Interviewer: The target is a DUF892 family protein from Actinomycetota, possibly only one domain of it. The binder is a minibinder of 79 residues.
Target sequence: MAELTNLETKVAEVIGLAQAAQGATEKIEKLVDDGELKQQLQKMRKEATETEERTTQIAESFDGKKTAILEKARETKQEATEMMQTYLGDDADGLDGFEFLTMAEAGEVGHWQVLGTMNQRAGIGGIQELVQWATPIQERHFQEAKQGSLKLAADEDPNEEA
Starting binder sequence: SLRELRRRLARALRELANNPNLSKSVRFFARSFLLALIATDDDDDDFDDDDDFDLFLSLVRKFFKKVGIDDVKIFEILR

Predicted complex (target, then binder):
Amino acid sequence: MAELTNLETKVAEVIGLAQAAQGATEKIEKLVDDGELKQQLQKMRKEATETEERTTQIAESFDGKKTAILEKARETKQEATEMMQTYLGDDADGLDGFEFLTMAEAGEVGHWQVLGTMNQRAGIGGIQELVQWATPIQERHFQEAKQGSLKLAADEDPNEEA
Amino acid sequence: SLRELRRRLARALRELANNPNLSKSVRFFARSFLLALIATDDDDDDFDDDDDFDLFLSLVRKFFKKVGIDDVKIFEILR
């Protein structure tokens, strides 16, 4: 079994989270009717795809580790997808979807910050550039998910049975 | 205080993240929420008002309740 370093593990985890975000934004888009929110989710999904692509290129630069990194990414994607299915269940509405997305994106911001912090000692320029590019995108995704949750919450009937 | 509530929540999330009786998915998300909480504890440019923390806490509680974690444990953080 190839052993991943802490840095390589975090690279793998952000790849897997970017993959999971593509599926999550696609699923949640089907739960909302609001055209503006659909467009936001489509943009978030496109940015998650680009994040996966750029981060995978970084994984390819680790000699002899690509397969182990991608396998760990698949495990991370599976864990995130499993949690989404558990949180949403069969009866989820758009607000449930955006609530899940808000929490998942908040976690993703944290993972990217840890990657950047780990890399301060490792000093890999490619990761430095990647984190500088990705961090503001991930922070915006969190804010967009939060604002979407609040928008949908404002439209809910507070007296309706849950 | 808000700072004490954040500290209590971080301890609960760390405990959940390290609980071997919970699934890998639950532990991963507990760790992810811990990282999110720590990241928002930076000095200047993150949300750190009461409304944002209240939303975060309510979503964390709802999240773990849906995966079967007893709400009582999270409530004890808030006391």
């Amino acid at each position: 079994m190839a052993e991943l370093t802490n840095l390589e593990t975090k690279v793998a985890e952000v790849i897997g989270l970017a993959q999971a975000a593509q599926g999550a934004t696609e699923k949640i888009e089907k739960l909302v009717d609001d055209g503006e929110l659909k467009q936001q989710l489509q943009k978030m999904r496109k940015e998650a795809t680009e994040t996966e692509e750029r981060t995978t290129q970084i994984a390819e630069s680790f000699d002899g580790k690509k397969t182990a990194i991608l396998e760990k990414a698949r495990e991370t994607k599976q864990e995130a997808t499993e949690m989404m299915q558990t949180y949403l269940g069969d009866d989820a509405d758009g607000l449930d979807g955006f609530e899940f997305l808000t929490m998942a994106e908040a976690g993703e911001v944290g993972h990217w910050q840890v990657l950047g912090t780990m890399n301060q000692r490792a000093g890999i320029g490619g990761i430095q550039e990647l984190v500088q590019w990705a961090t503001p995108i991930q922070e915006r995704h969190f804010q967009e998910a939060k604002q979407g949750s609040l928008k949908l919450a404002a439209d809910e009937d507070p007296n309706e049975e849950a | 205080s808000l700072r004490e509530l954040r500290r209590r929540l971080a301890r609960a999330l760390r405990e959940l993240a390290n609980n071997p009786n919970l699934s890998k998915s639950v532990r991963f998300f507990a760790r992810s929420f811990l990282l999110a909480l720590i990241a928002t504890d930076d000095d200047d440019d993150d949300f750190d008002d009461d409304d944002d923390f209240d939303l975060f806490l309510s979503l964390v509680r709802k999240f773990f309740k849906k995966v079967g974690i007893d709400d009582v444990k999270i409530f004890e953080i808030l006391r």
What does the site look like?

Designer: It's a helical surface with a greasy middle: M83, F100, M103, A106, V109 and F142, with Y87 alongside. Charges surround it: acidic E13, E79, E82, D96 and E99, and basic K10 and K146. The binder covers it with its helices 2 and 3 and the loop between them. The structures and binding effects we discuss are all computed; none has been measured. Each design mutates the parent, meaning the best design so far.

Interviewer: Start with D46L/F63L. D46, in the binder's loop, sits near the target's E139, like charge facing like. F63, on helix 3, packs on the target's M83, Y87 and F100. How would you describe the impact on binding?

Designer: Positive, most likely, and large, so both mutations carry forward. L46 now packs on the target's A106, V109 and F142, while L63 keeps M83 and Y87 and swaps F100 for M103. Trading a repelled charge for a greasy side chain probably helps, though the two mutations aren't separated.

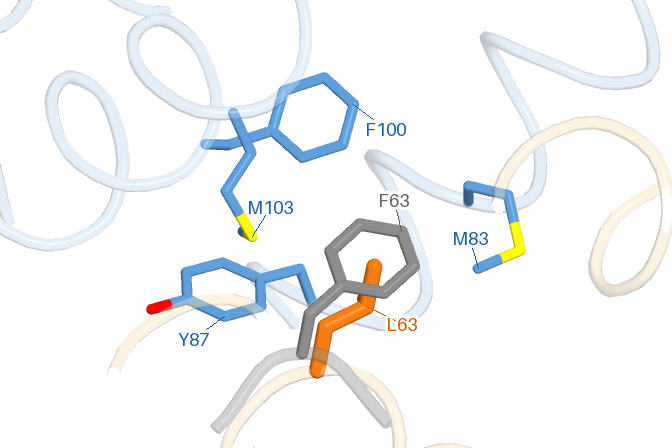
F63L near the target's M83, Y87, F100 and M103, with the old side chain in gray, the new one in orange and the target's residues in blue. The close-ups each come from a single predicted structure, whose polar contacts are dashed; the discussion ignores those that don't recur across predictions.

Interviewer: How's binding affected by F29Y/K62S/L63V? On helix 2, F29 packs on the target's A80, M83 and F100. On helix 3, K62 packs on Y87 and forms salt bridges with D96 and E99, and L63 packs on M83, Y87 and M103.

Designer: Negatively, and the predicted loss is large; the parent stays. Y29 trades F100 for A104, S62 keeps only a hydrogen bond to Y87, and V63 touches only Y87. Losing the lysine's charge opposite two acids is a likely contributor.

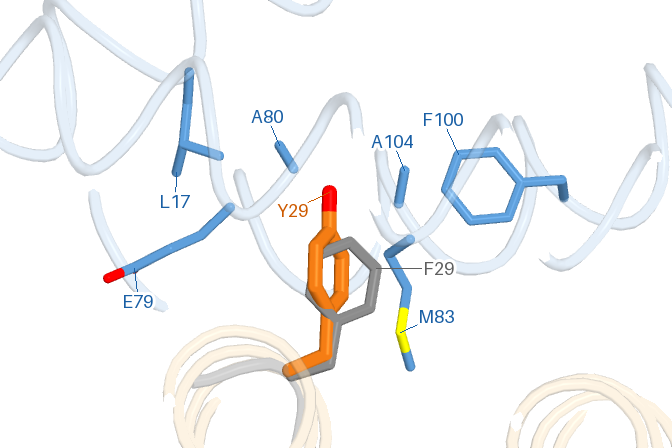
F29Y beside the target's L17, E79, A80, M83, F100 and A104.

Interviewer: What consequence does F29V/K62D have for binding? The old residues are the same F29 and K62, with the same contacts.

Designer: Binding becomes weaker in the prediction, and the parent stays. V29 reaches only M83, and D62 hardly meets Y87. An acid facing D96 and E99 should be repelled where lysine was attracted, and valine is simply smaller than phenylalanine.

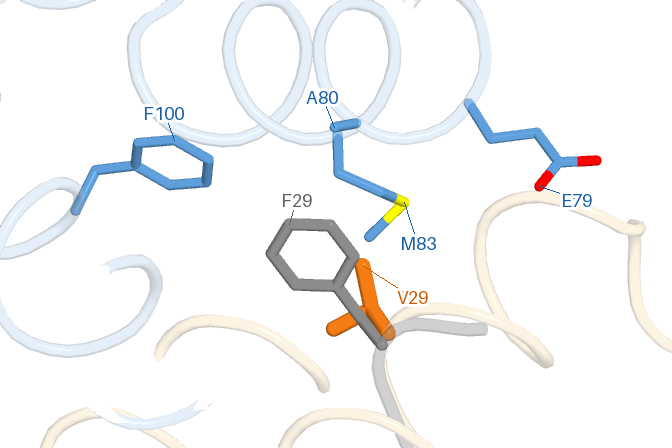
F29V beside the target's E79, A80, M83 and F100.

Interviewer: Evaluate A39E/V60F against the parent. A39, in the loop after helix 2, just brushes the target's Q113. V60, on helix 3, has only a light touch on M103.

Designer: It probably underperforms the parent by a wide margin, so neither mutation is kept. E39 grazes Q113 and T117, and F60 finds no lasting contact. Nearby, S25 loses its hydrogen bond to E82, and F29 slips off A80 towards M103 and A104. The bulkier F60 may be disturbing its neighbors, but that's a guess.

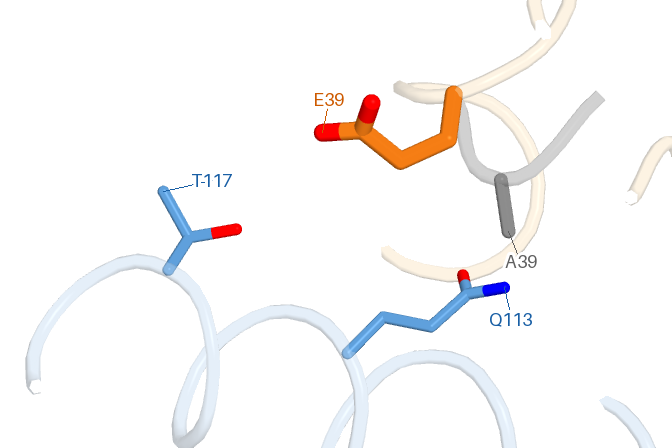
A39E near the target's Q113 and T117.

Interviewer: How would you describe the impact of F29I/V67F? F29 still packs on the target's A80, M83 and F100; V67, on helix 3, packs on M83 and T86.

Designer: Negative, most likely, so the parent holds. I29 keeps only M83, whereas F67 keeps both old contacts and adds E82. The weak point may be position 29, where isoleucine lacks the aromatic ring that met F100.

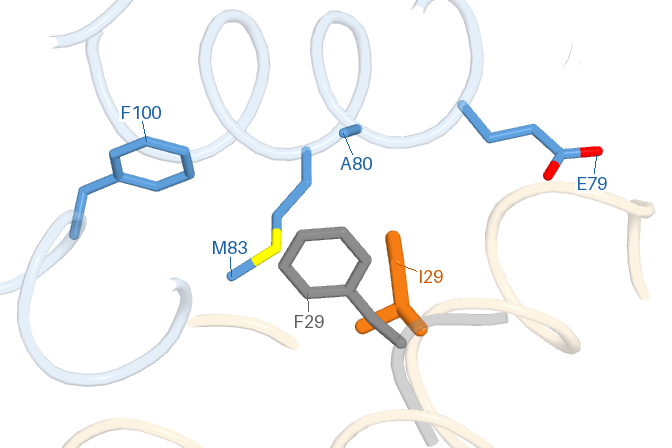
F29I beside the target's E79, A80, M83 and F100.

Interviewer: How's binding affected by F29R/R31N/L35A? All three sit on helix 2. F29 is as before. R31 forms a salt bridge with the target's E13, despite having K10 close by, and L35 packs on G110, H111 and V114.

Designer: Negatively, with a large predicted drop; the parent is unchanged. R29 holds only M83, N31 merely skims K10, E13 and H111, and A35 gives up V114 for G107. Neutral asparagine can't replace the salt bridge, and alanine offers less surface than leucine.

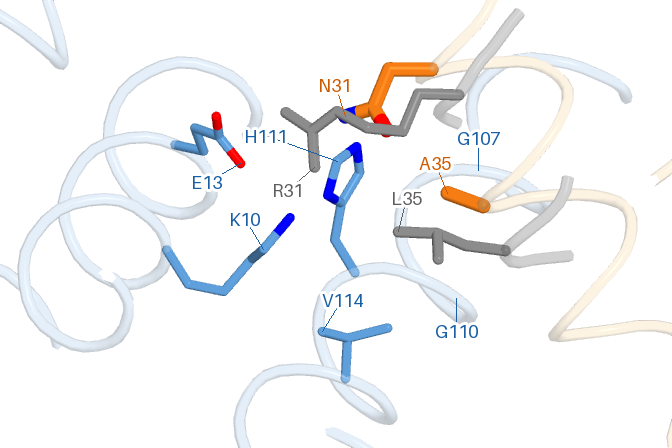
L35A and R31N near the target's K10, E13, G107, G110, H111 and V114.

Interviewer: What consequence does R31H/K66A have? R31 has that salt bridge to E13, and K66, on helix 3, packs on the target's Y87.

Designer: Binding becomes weaker, according to the model, and the parent remains. H31 only grazes K10 and H111, and A66 only T86. The likely cost is a lost salt bridge plus a lysine chain too short, as alanine, to cover Y87.

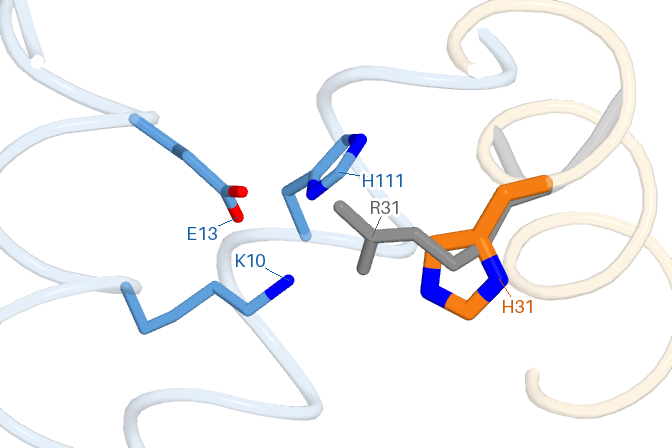
R31H near the target's K10, E13 and H111.

Interviewer: Evaluate S25V/S32H against the parent. Both are on helix 2. S25 packs on the target's E79 and M83 and hydrogen-bonds to E82; S32 hydrogen-bonds to H111.

Designer: It probably underperforms the parent, and badly, so both serines stay. V25 packs on E82 but can't hydrogen-bond to it through its side chain. H32 packs on L17, M83 and G107 and hydrogen-bonds to the backbone of A104. Meanwhile F28 loses E13 and L17, perhaps because histidine is much larger than serine.

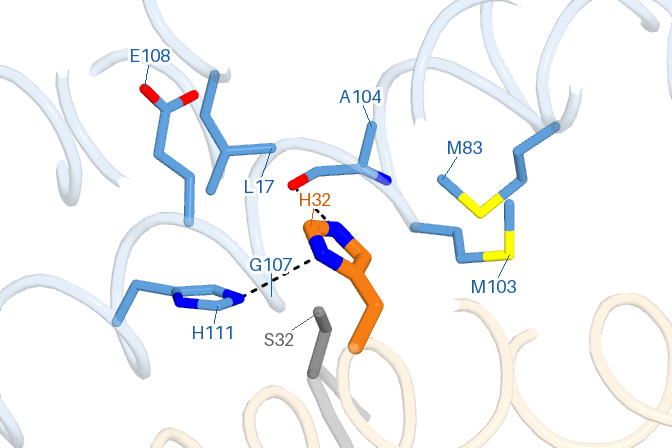
S32H among the target's L17, M83, M103, A104, G107, E108 and H111.

Interviewer: How would you describe the impact of F29M/L35F? F29 packs on A80, M83 and F100, and L35 on G110, H111 and V114.

Designer: Negligible, most likely, so the parent isn't replaced. M29 retains M83 and F100, and F35 retains all three of its contacts. Both newcomers are large and greasy like the originals, which fits a predicted tie.

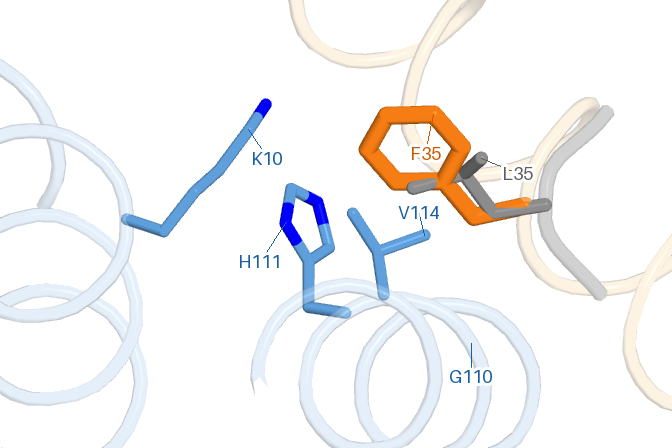
L35F beside the target's K10, G110, H111 and V114.

Interviewer: How's binding affected by F28Y/L46N/L55Y? F28, on helix 2, packs on the target's E13, L17, T76 and H111. L46 packs on A106, V109 and F142. L55, on helix 3, just meets K146.

Designer: Negatively, and strongly so in the prediction; the parent stays. Y28 gains a hydrogen bond to H111 but loses E13 and L17. N46 has no steady contact, while Y55 packs on T102 and K146 and hydrogen-bonds to S149. Polar asparagine suits that greasy patch poorly, which probably outweighs the gains.

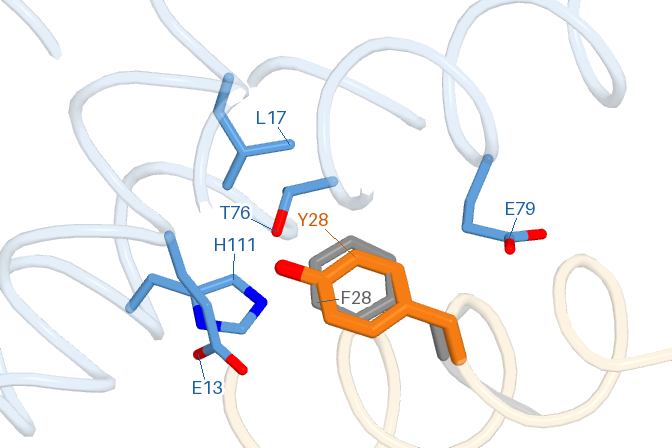
F28Y near the target's E13, L17, T76, E79 and H111.

Interviewer: What consequence does F29Y/R31S have? F29 packs on A80, M83 and F100, and R31 pairs with E13.

Designer: Binding is expected to become weaker, and the parent stands. Y29 again exchanges F100 for A104, and S31 has no steady contact. Serine carries no charge to answer E13, a plausible part of the loss.

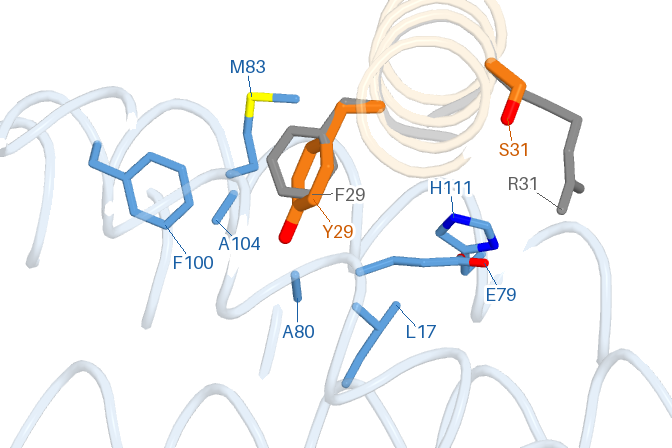
F29Y and R31S near the target's L17, E79, A80, M83, F100, A104 and H111.

Interviewer: Evaluate L59F/K66P against the parent. Both are on helix 3: L59 packs on the target's E99, T102 and M103, and K66 on Y87.

Designer: It probably underperforms the parent by a lot, so neither is adopted. F59 keeps every contact leucine had, but P66 drops Y87 and only grazes T86. Proline tends to break helices, so it's the likelier culprit, though nothing isolates it.

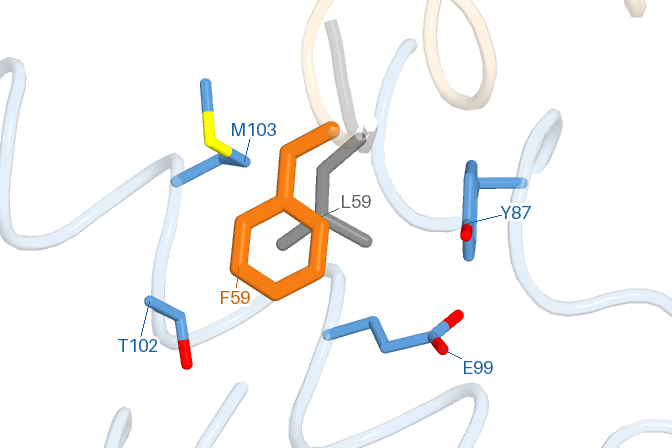
L59F beside the target's Y87, E99, T102 and M103.

Interviewer: How would you describe the impact of L35Y/D49T? L35 packs on G110, H111 and V114; D49, in the loop, has no steady contact.

Designer: Positive, most likely, and both mutations join the parent. Y35 keeps all three contacts and adds a hydrogen bond to the target's K10. T49 still touches nothing steadily. Tyrosine's mix of ring and hydroxyl probably suits this spot, but D49T's share is unknown.

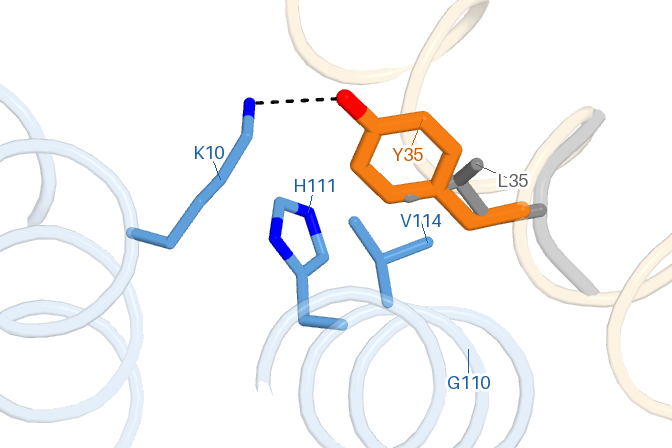
L35Y beside the target's K10, G110, H111 and V114.

Interviewer: How's binding affected by S25A/D45N/K65L? S25 packs on the target's E79 and M83, with hydrogen bonds to E82 and the backbone of E79. D45, in the loop, and K65, on helix 3, have no steady contact.

Designer: It isn't, really, in the prediction, so the parent keeps its place. A25 loses the hydrogen bonds but packs on E79, E82 and M83. N45 grazes Q143, and L65 stays clear of the target. The retained packing may compensate.

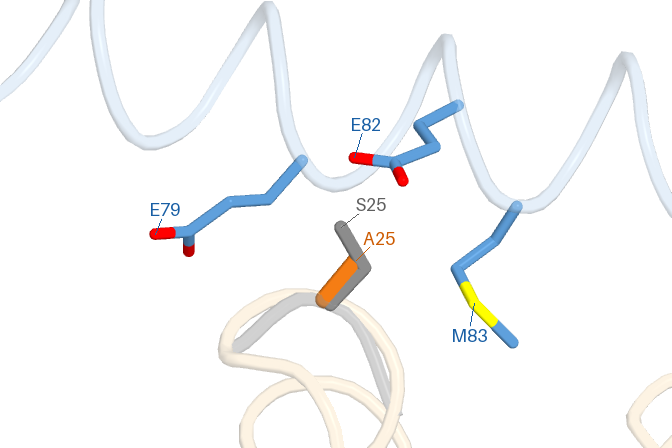
S25A near the target's E79, E82 and M83.

Interviewer: What consequence does A39E/F47L/V72P have? A39 now packs on the target's Q113, F47, in the loop, packs on F142, and V72, on helix 4, has no steady contact.

Designer: Binding becomes stronger, the model suggests, and all three mutations are carried forward. L47 still packs on F142, E39 loses its steady contact, and P72 has none. The contacts don't explain the gain.

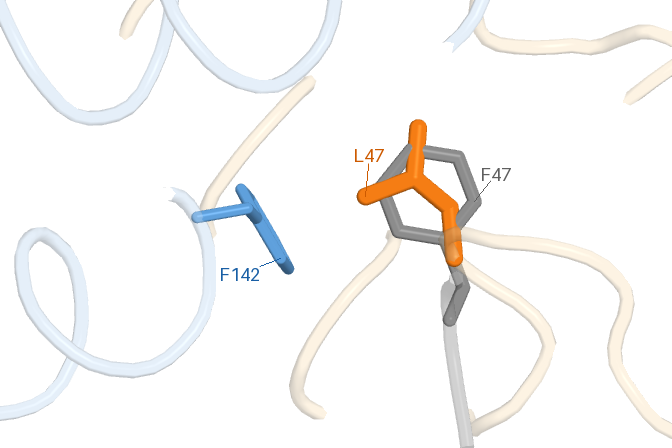
F47L against the target's F142.

Interviewer: So which design is the overall best?

Designer: This last one, predicted to be far better than the start. It carries D46L, F63L, L35Y, D49T, A39E, F47L and V72P.
Final binder sequence: SLRELRRRLARALRELANNPNLSKSVRFFARSFLYALIETDDDDDLLDTDDDFDLFLSLVRKLFKKVGIDDPKIFEILR

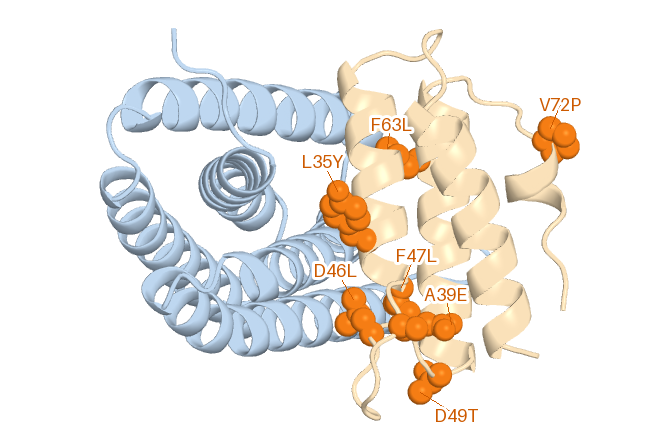
The whole final complex, with the target in pale blue, the binder in pale orange and the side chains that differ from the start as orange spheres.

Interviewer: What does this target want from a binder?

Designer: The predictions favor a large, greasy residue at 29 that reaches both M83 and F100: phenylalanine, or perhaps methionine. Tyrosine, valine, isoleucine and arginine all lose F100, and every design with them does worse. They also favor phenylalanine at 28 and leucine at 46, 59 and 63, with leucine at 47 an acceptable partner for F142. Position 35 wants bulk: tyrosine looks best, phenylalanine neutral and alanine doubtful.

Around that core, the predictions favor basic residues facing acids: R31 for E13, and K62 for D96 and E99. K66 is worth keeping over Y87. Small S32 looks safer than histidine, and S25 seems to tolerate alanine.

What to avoid is acid near E139 or E99, polar residues against the A106, V109 and F142 patch, and proline within helix 3. Most of these mutations were tried in combination, so treat each lesson as a lead, not a proof.